Q: What surface does this nanobody cover on its target, the inorganic diphosphatase from Terriglobia?

The target sequence is: MADLTTLPNQLDPSNSTCRAIIETPKGSRNKFDYDPDSNLFILAGLLPEGMMFPFDFGFIPSTHGEDGDPLDIMVLMDAPAHVGCLIDVRIIGIIEADQTQDGKTERNSRILGAAIHSYEHENLMTVSDVSKTLLSQVEEFFVSYNKQRGKRFRITDTGGPKKALRYLKKGIRAYQDAKK

The starting binder is: AVQLQASGGGFVQPGGSLRLSCAASGFVDEIHGIGWFRQAPGKEREFVSAIRWFAGIALYADSVKGRFTISRDNSKNTVYLQMNSLRAEDTATYYCAALIDMWKSLKVLKSYDYWGQGTQVTVSS

A model of the two together, with the target as the first chain:
């Protein structure tokens, strides 16, 4: 069986659409990660009691981030997907955040998408269309997780689909360069 | 905070074996994974192996697959790196490290939050 990280992402820049593989469903207290070496989705960690994922979380195949792993994507869906599902998504934005521990700050970016077949999210075209309540839930989720690890987390900026596409295209180029 | 104590290094002939230990203490419940990295003189520190804390699933650099085995003793919060069929190119200072952020890659050096002191492994005829 082929490594899921090598599947086509099918980016369509004209529609800002691509495919994602879901690792951790919305509502899960467990974080599941795809492990290419074993070709399994494995339990990577547990959230503290009372916390759960407010979104489906996964990766965009055929991409490399700075760490060499595929780019992460947070997917807004009406109901949780199953672990390992391939989902068609519209890229609606990018969330930029700082994590600070012991005076050291690291910046990271995460793509935000909406499932194409979502009734609740069908009208979301850009991150500014997302309710402030939902964005607050996303921020609070990461803030709570990081606080328990002695880290401060803060969303510093949000970008629309164009910025997200530039970030995604960089990851696609990095993947293609690593194959050479 | 997590404290790490690496041990088990030494001098060995090519083809020999060594077992490194990494004992974790402090707030060990926050650990996502333990990794081993190595640095030869004049070279960059590089990934060797890691173990996921909850699942116990191992990762290996291609250069050590089939020769090294990483394992965890649940009762002692200790991770072991069994190094077999050692070669001269395995000579390096070996460091263990703890990653507490489950959103970060276990293969990436800068993802690791806490580092042990190194232990020297020397493979020479």

A: It covers strands, loops and a helix, where a hydrophobic pocket lies among charged side chains. All structures and binding effects here are computed predictions rather than measurements. Numbering runs sequentially along each chain, without an antibody scheme. Each design modifies the template, meaning the best binder so far.

Q: In the binder's CDR3, Trp103 sits in that pocket against target Lys31, Phe53, Phe57, Phe141, Phe142 and Tyr145. Any binding benefit from Trp103Ile?

A: None. It's a large predicted liability, with no reliable bound arrangement. Short, branched isoleucine probably cannot reach across the pocket.

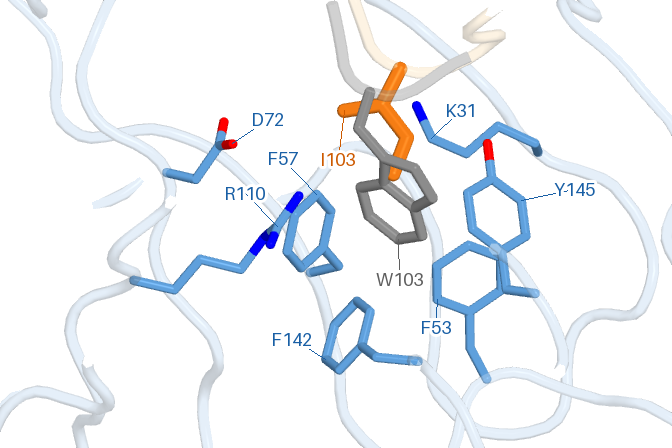
Trp103Ile near target Phe53, Phe57 and Tyr145, with the old side chain gray, the new one orange and target residues blue. These views use one predicted model apiece and draw its polar contacts as dashes; the description keeps to bonds found in a majority of the models.

Q: Ile57 in CDR2 touches target Ile42, while Asp101 in CDR3 hydrogen-bonds to target Gln99 and forms a salt bridge with Lys151. Will the target be bound less tightly after Ile57Leu + Asp101Arg?

A: Yes, far less tightly, the prediction says, and no clear pose emerges. Arginine beside the target's lysine suggests repulsion, though the two changes aren't separated.

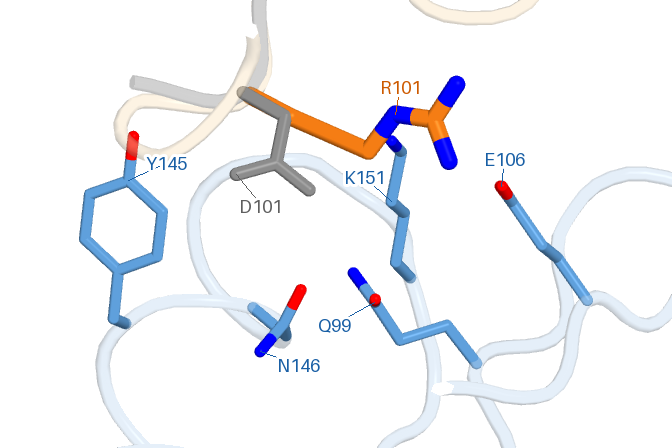
Asp101Arg laid onto the template's pose, near target Gln99 and Lys151.

Q: Ala55 in CDR2 grazes target Leu43, and Val108 in CDR3 rests on target Asp67. Is binding preserved, improved, or reduced following Ala55Ser + Val108Leu?

A: Reduced, as modelled. The binder's placement becomes uncertain, so contacts can't tell us whether the added polarity or the added bulk is responsible.

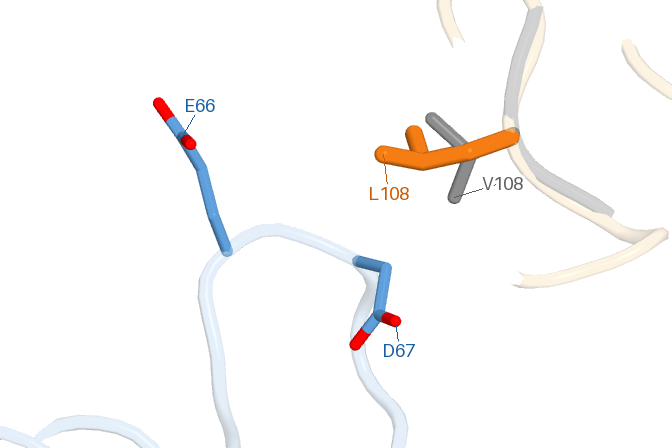
Val108Leu beside target Glu66 and Asp67.

Q: Met102 in CDR3 lies against target Lys31, Gly45, Leu47 and Tyr145, and its backbone hydrogen-bonds to that lysine and tyrosine. Does binding get worse or better with Met102Ser?

A: Much worse, most likely, with no dependable complex predicted. Serine could offer the same backbone bonds, so the missing piece is probably methionine's long, nonpolar side chain.

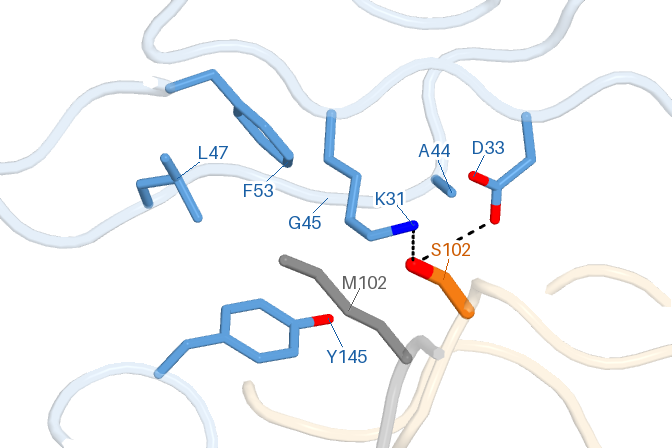
Met102Ser among target Lys31, Gly45, Leu47 and Tyr145.

Q: If you tried Trp103Met, replacing the binder's big ring in the aromatic pocket, what outcome would you anticipate?

A: Essentially no change in predicted binding, so the template stays. Methionine keeps target Lys31, Phe53, Phe141 and Tyr145 but loses Phe57 and Phe142. Binder Asp101 trades its bridge to target Lys151 for a hydrogen bond to Tyr145, and binder Lys107 pairs with target Asp69. A flexible hydrophobic chain apparently adapts where isoleucine cannot.

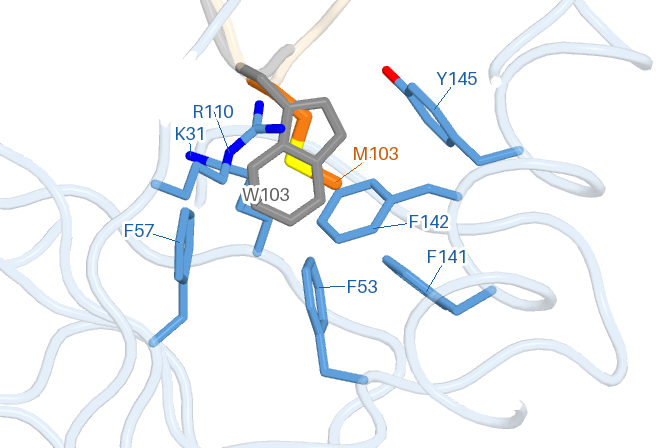
Trp103Met among target Lys31, Phe53, Phe141 and Tyr145.

Q: Phe54 in CDR2 lies on target Gly45 and Leu46. Any binding benefit from Phe54Leu?

A: Yes, a predicted benefit, and this becomes the template. Leucine keeps both contacts, and binder Ala55 now meets target Ile42. The smaller hydrophobic group may let the loop settle closer to the strand.

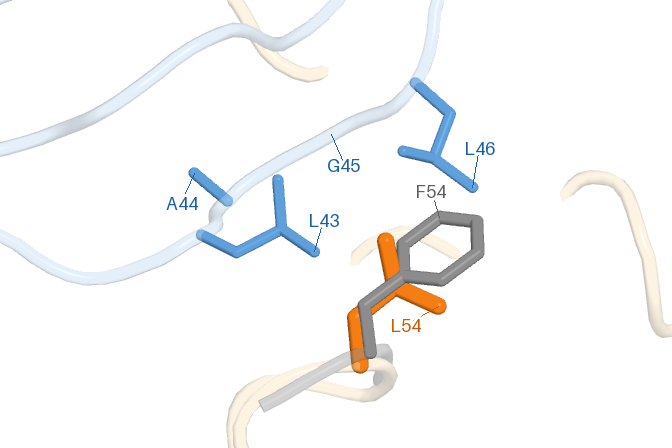
Phe54Leu beside target Gly45 and Leu46.

Q: Asp101 and Asp113 in CDR3 both pair with target Lys151, and the former also bonds to Gln99. Will the target be bound less tightly after Asp101Ser + Asp113Lys?

A: Yes, predicted binding is far weaker, without a settled pose. The target's lysine loses both acidic partners and faces a new positive charge, which plausibly explains it.

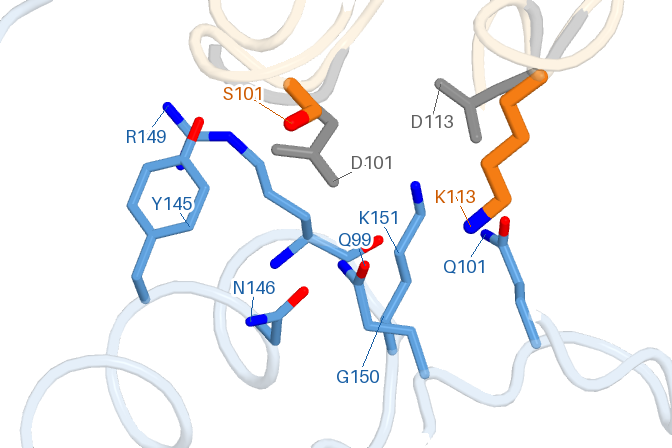
Asp101Ser + Asp113Lys laid onto the template's pose, near target Gln99 and Lys151.

Q: In CDR3, Ile100 leans on target Arg149 and makes backbone hydrogen bonds to it and Tyr145, while Tyr114 just brushes target Gln101. Is binding preserved, improved, or reduced following Ile100Val + Tyr114Asn?

A: Reduced, in the prediction. Valine retains only the backbone bond to Arg149, and asparagine finds no lasting partner. Elsewhere, binder His32 and Leu54 lose their packing against target Ala44 and Leu46, respectively, and framework Lys65 loses its bridge to target Asp37. The smaller side chains may let the whole binder shift.

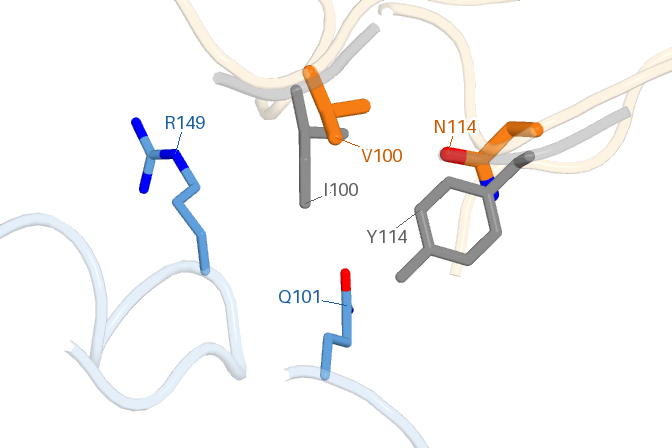
Ile100Val + Tyr114Asn with target Gln101 and Arg149.

Q: Does binding get worse or better with Asp101Ser alone, replacing the acid that meets target Gln99 and Lys151?

A: Much worse, most likely, and the modelled binder has no definite position. Binder Asp113 evidently can't compensate. Serine probably lacks both the charge and the reach needed here.

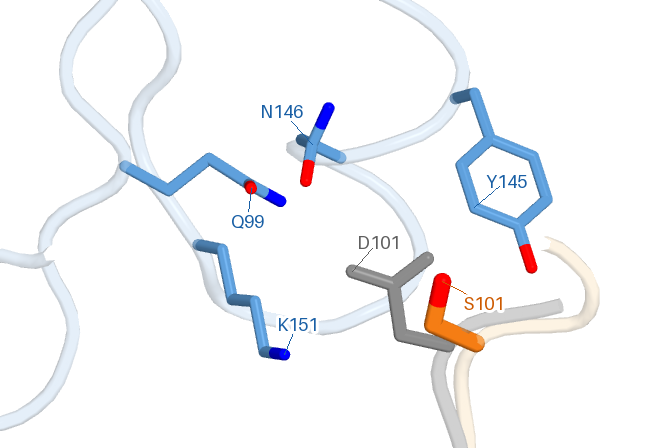
Asp101Ser laid onto the template's pose, near target Gln99 and Lys151.

Q: Binder Leu54 covers target Gly45 and Leu46, and binder Asp113 pairs with target Lys151. What would you anticipate from Leu54Val + Asp113Arg?

A: A steep predicted decline, with no trustworthy pose. Arginine may repel the lysine, and valine may fit the strand poorly, but their shares are unknown.

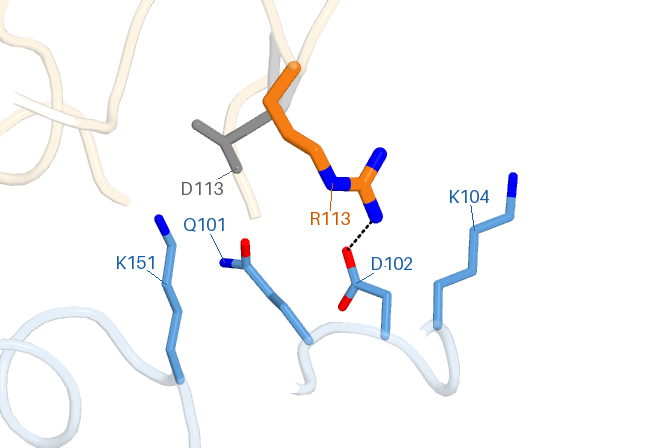
Asp113Arg near target Gln101 and Lys151.

Q: Any binding benefit from Asp113Leu alone, giving target Lys151 a neutral neighbor in place of that acid?

A: None. It's a major computed liability, leaving the complex unresolved. Leucine cannot form a salt bridge, which suggests that losing this pairing is costly even without charge reversal.

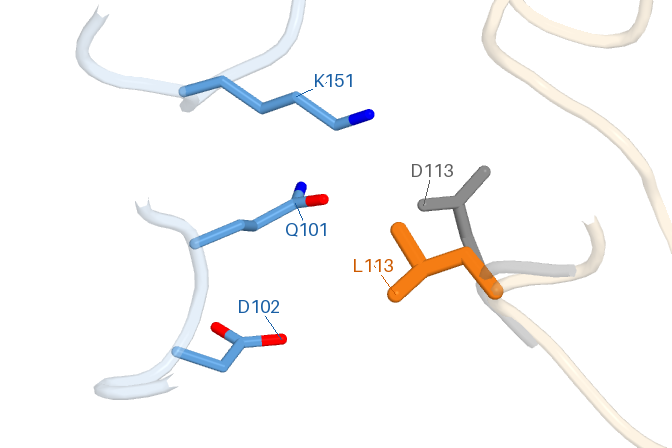
Asp113Leu near target Gln101, Asp102 and Lys151.

Q: Binder Ile100 rests on target Arg149, and binder Met102 holds target Lys31 and Tyr145 through both backbone and side chain. Will the target be bound less tightly after Ile100Val + Met102Pro?

A: Yes, far less tightly by prediction, with no convincing fit. Proline removes a backbone hydrogen-bond donor and the long side chain, a likely cause, although valine may contribute.

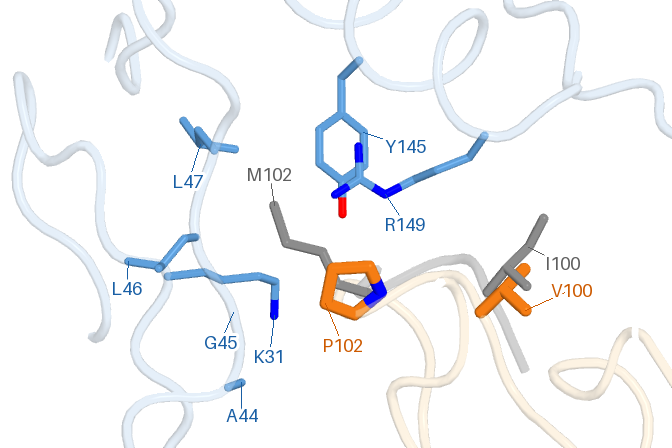
Ile100Val + Met102Pro among target Lys31, Leu47, Tyr145 and Arg149.

Q: Take binder Leu54, on target Gly45 and Leu46, and binder Asp113, opposite target Lys151. Is binding preserved, improved, or reduced following Leu54Asn + Asp113Glu?

A: Greatly reduced, as computed, and the pose is uncertain. Polar asparagine may suit the strand badly, or glutamate may be too long despite keeping the charge. This design can't distinguish the two.

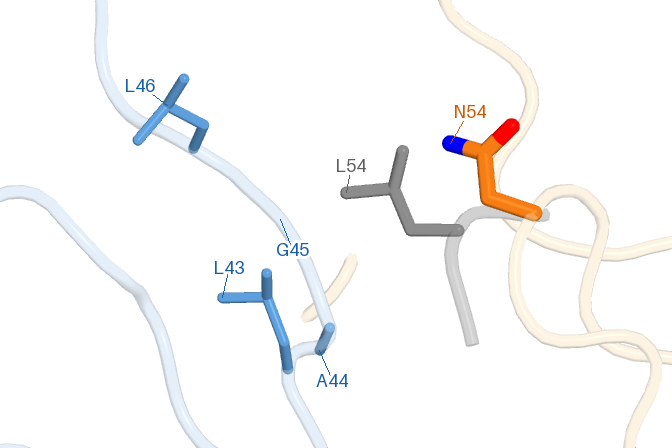
Leu54Asn beside target Leu43, Gly45 and Leu46.

Q: Binder Trp103 still occupies the pocket formed by target Lys31, Tyr145 and the phenylalanines. Does binding get worse or better with Trp103Phe?

A: Better, the prediction suggests, and it becomes the template. Phenylalanine touches the same residues, so the contacts alone don't explain the gain. Its smaller ring may fit more comfortably while reaching walls that methionine misses.

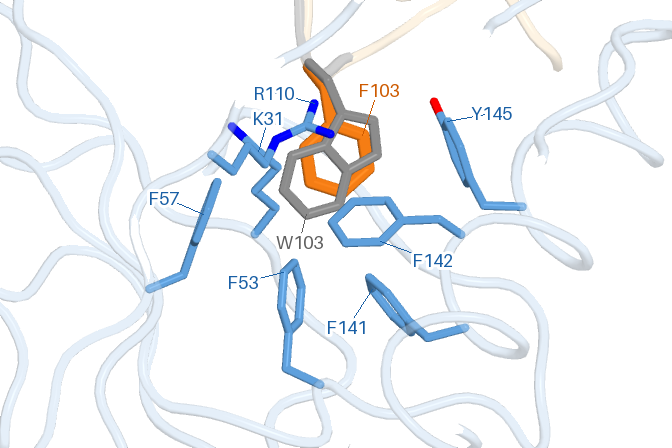
Trp103Phe among target Phe53, Phe57, Phe141, Phe142 and Tyr145.

Q: In CDR2, Arg52 forms a salt bridge with target Asp33, and both it and Ile57 touch target Ile42. What would you anticipate from Arg52Tyr + Ile57His?

A: A predicted improvement, and both changes are carried forward. Tyrosine hydrogen-bonds to target Asp33 and lies against Ile42 and Ala44. Histidine keeps Ile42 and adds a hydrogen bond to target Asp35. Binder Ile100 gains contact with target Lys151, while binder Lys104 loses a hydrogen bond to target Asn108. Polar rings seem suited to a strand that mixes acids with nonpolar groups, though neither change earns the credit alone.

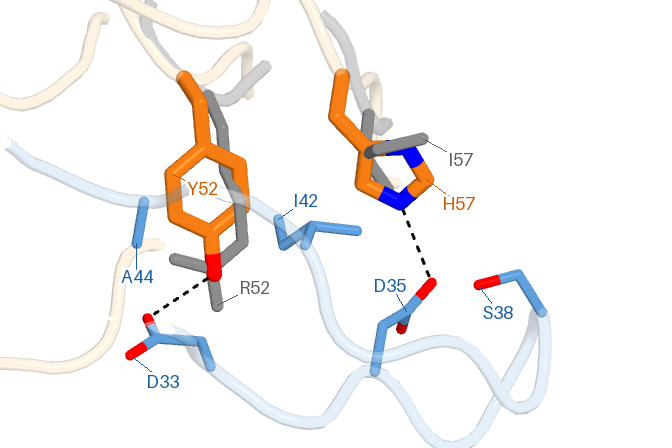
Arg52Tyr + Ile57His with target Asp33, Asp35, Ile42 and Ala44.

Q: In CDR3, Ser105 touches target Asp67 and hydrogen-bonds to Asp69, while Lys107 pairs with target Asp37. Any binding benefit from Ser105Tyr + Lys107Asn?

A: None. It's a severe predicted liability, with no well-defined complex. Tyrosine may crowd the acidic loop, and asparagine gives up a complementary charge.

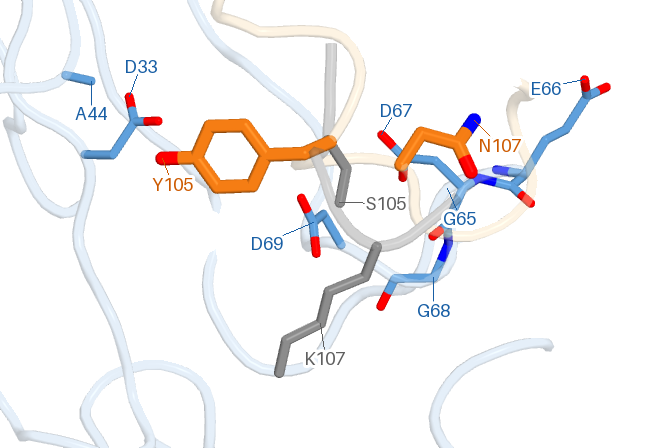
Ser105Tyr + Lys107Asn laid onto the template's pose, near target Asp67 and Asp69.

Q: His32 in CDR1 contacts target Ala44 and hydrogen-bonds to its backbone, while binder Ser105 meets target Asp67 and Asp69. Will the target be bound less tightly after His32Val + Ser105Pro?

A: No, more tightly, as modelled, making this the template. Valine only skims target Ala44 and Tyr145, and proline rests against both aspartates. Binder Ala55 and Met102 gain target Leu43 and Leu46, respectively, while binder Ile100 leaves target Lys151. Compact proline may steady CDR3 enough to outweigh the lost hydrogen bonds, but valine could matter too.

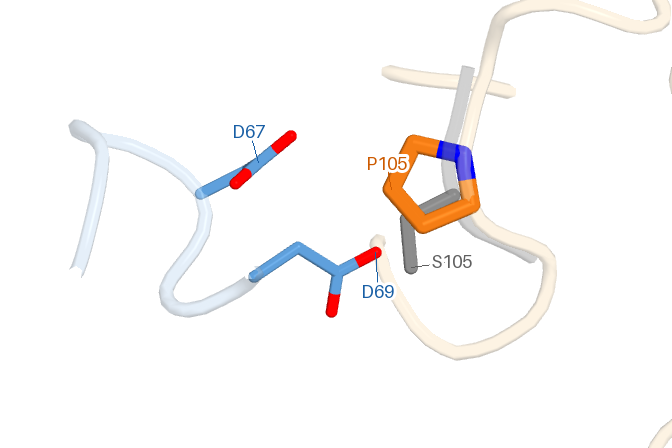
Ser105Pro beside target Asp67 and Asp69.

Q: Binder Tyr52 bonds to target Asp33 and touches Ile42 and Ala44, while binder Asp101 holds target Gln99 and Lys151. What would you anticipate from Tyr52Trp + Asp101Trp?

A: A large predicted decline. Trp52 lies against target Asp35, Ile42 and Ala44. Trp101 meets target Gln99, Tyr145 and Asn146, hydrogen-bonding to the last, and binder Ala55 loses target Leu43. The new packing apparently cannot replace the salt bridge and the original hydrogen bonds.

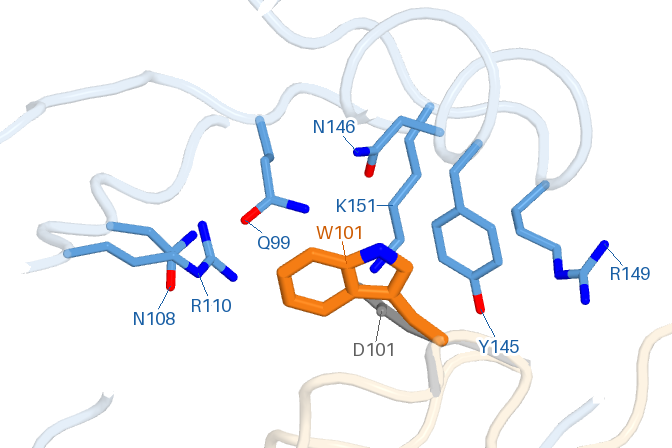
Asp101Trp among target Gln99, Tyr145, Asn146 and Lys151.

Q: Which design comes out best overall?

A: The one carrying His32Val + Arg52Tyr + Phe54Leu + Ile57His + Trp103Phe + Ser105Pro, which is predicted to bind far better than the start.

Its sequence is: AVQLQASGGGFVQPGGSLRLSCAASGFVDEIVGIGWFRQAPGKEREFVSAIYWLAGHALYADSVKGRFTISRDNSKNTVYLQMNSLRAEDTATYYCAALIDMFKPLKVLKSYDYWGQGTQVTVSS

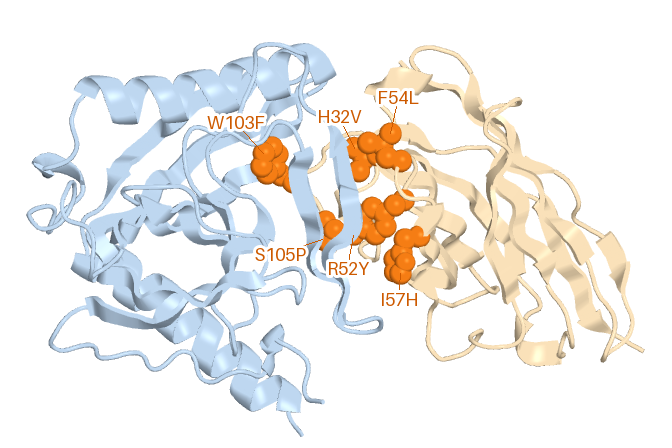
The final complex, with the target pale blue, the binder pale orange and side chains that differ from the start as orange spheres.

Q: What does this target want from a binder?

A: The predictions favor a CDR3 with a hydrophobic center and acids nearby. Binder position 103 does best with phenylalanine in the aromatic pocket, with tryptophan and methionine behind it. Beside it, they favor the long side chain of Met102, and both Asp101 and Asp113 facing target Lys151. In CDR2, they prefer leucine to phenylalanine at 54.

On evidence from paired changes only, they also favor keeping Ile100, placing hydrogen-bonding rings at 52 and 57 opposite target Asp33 and Asp35, and combining proline at 105 with valine at 32. They argue against a short, branched side chain at 103, a small polar one at 102, and removing or reversing the negative charge at 101 or 113.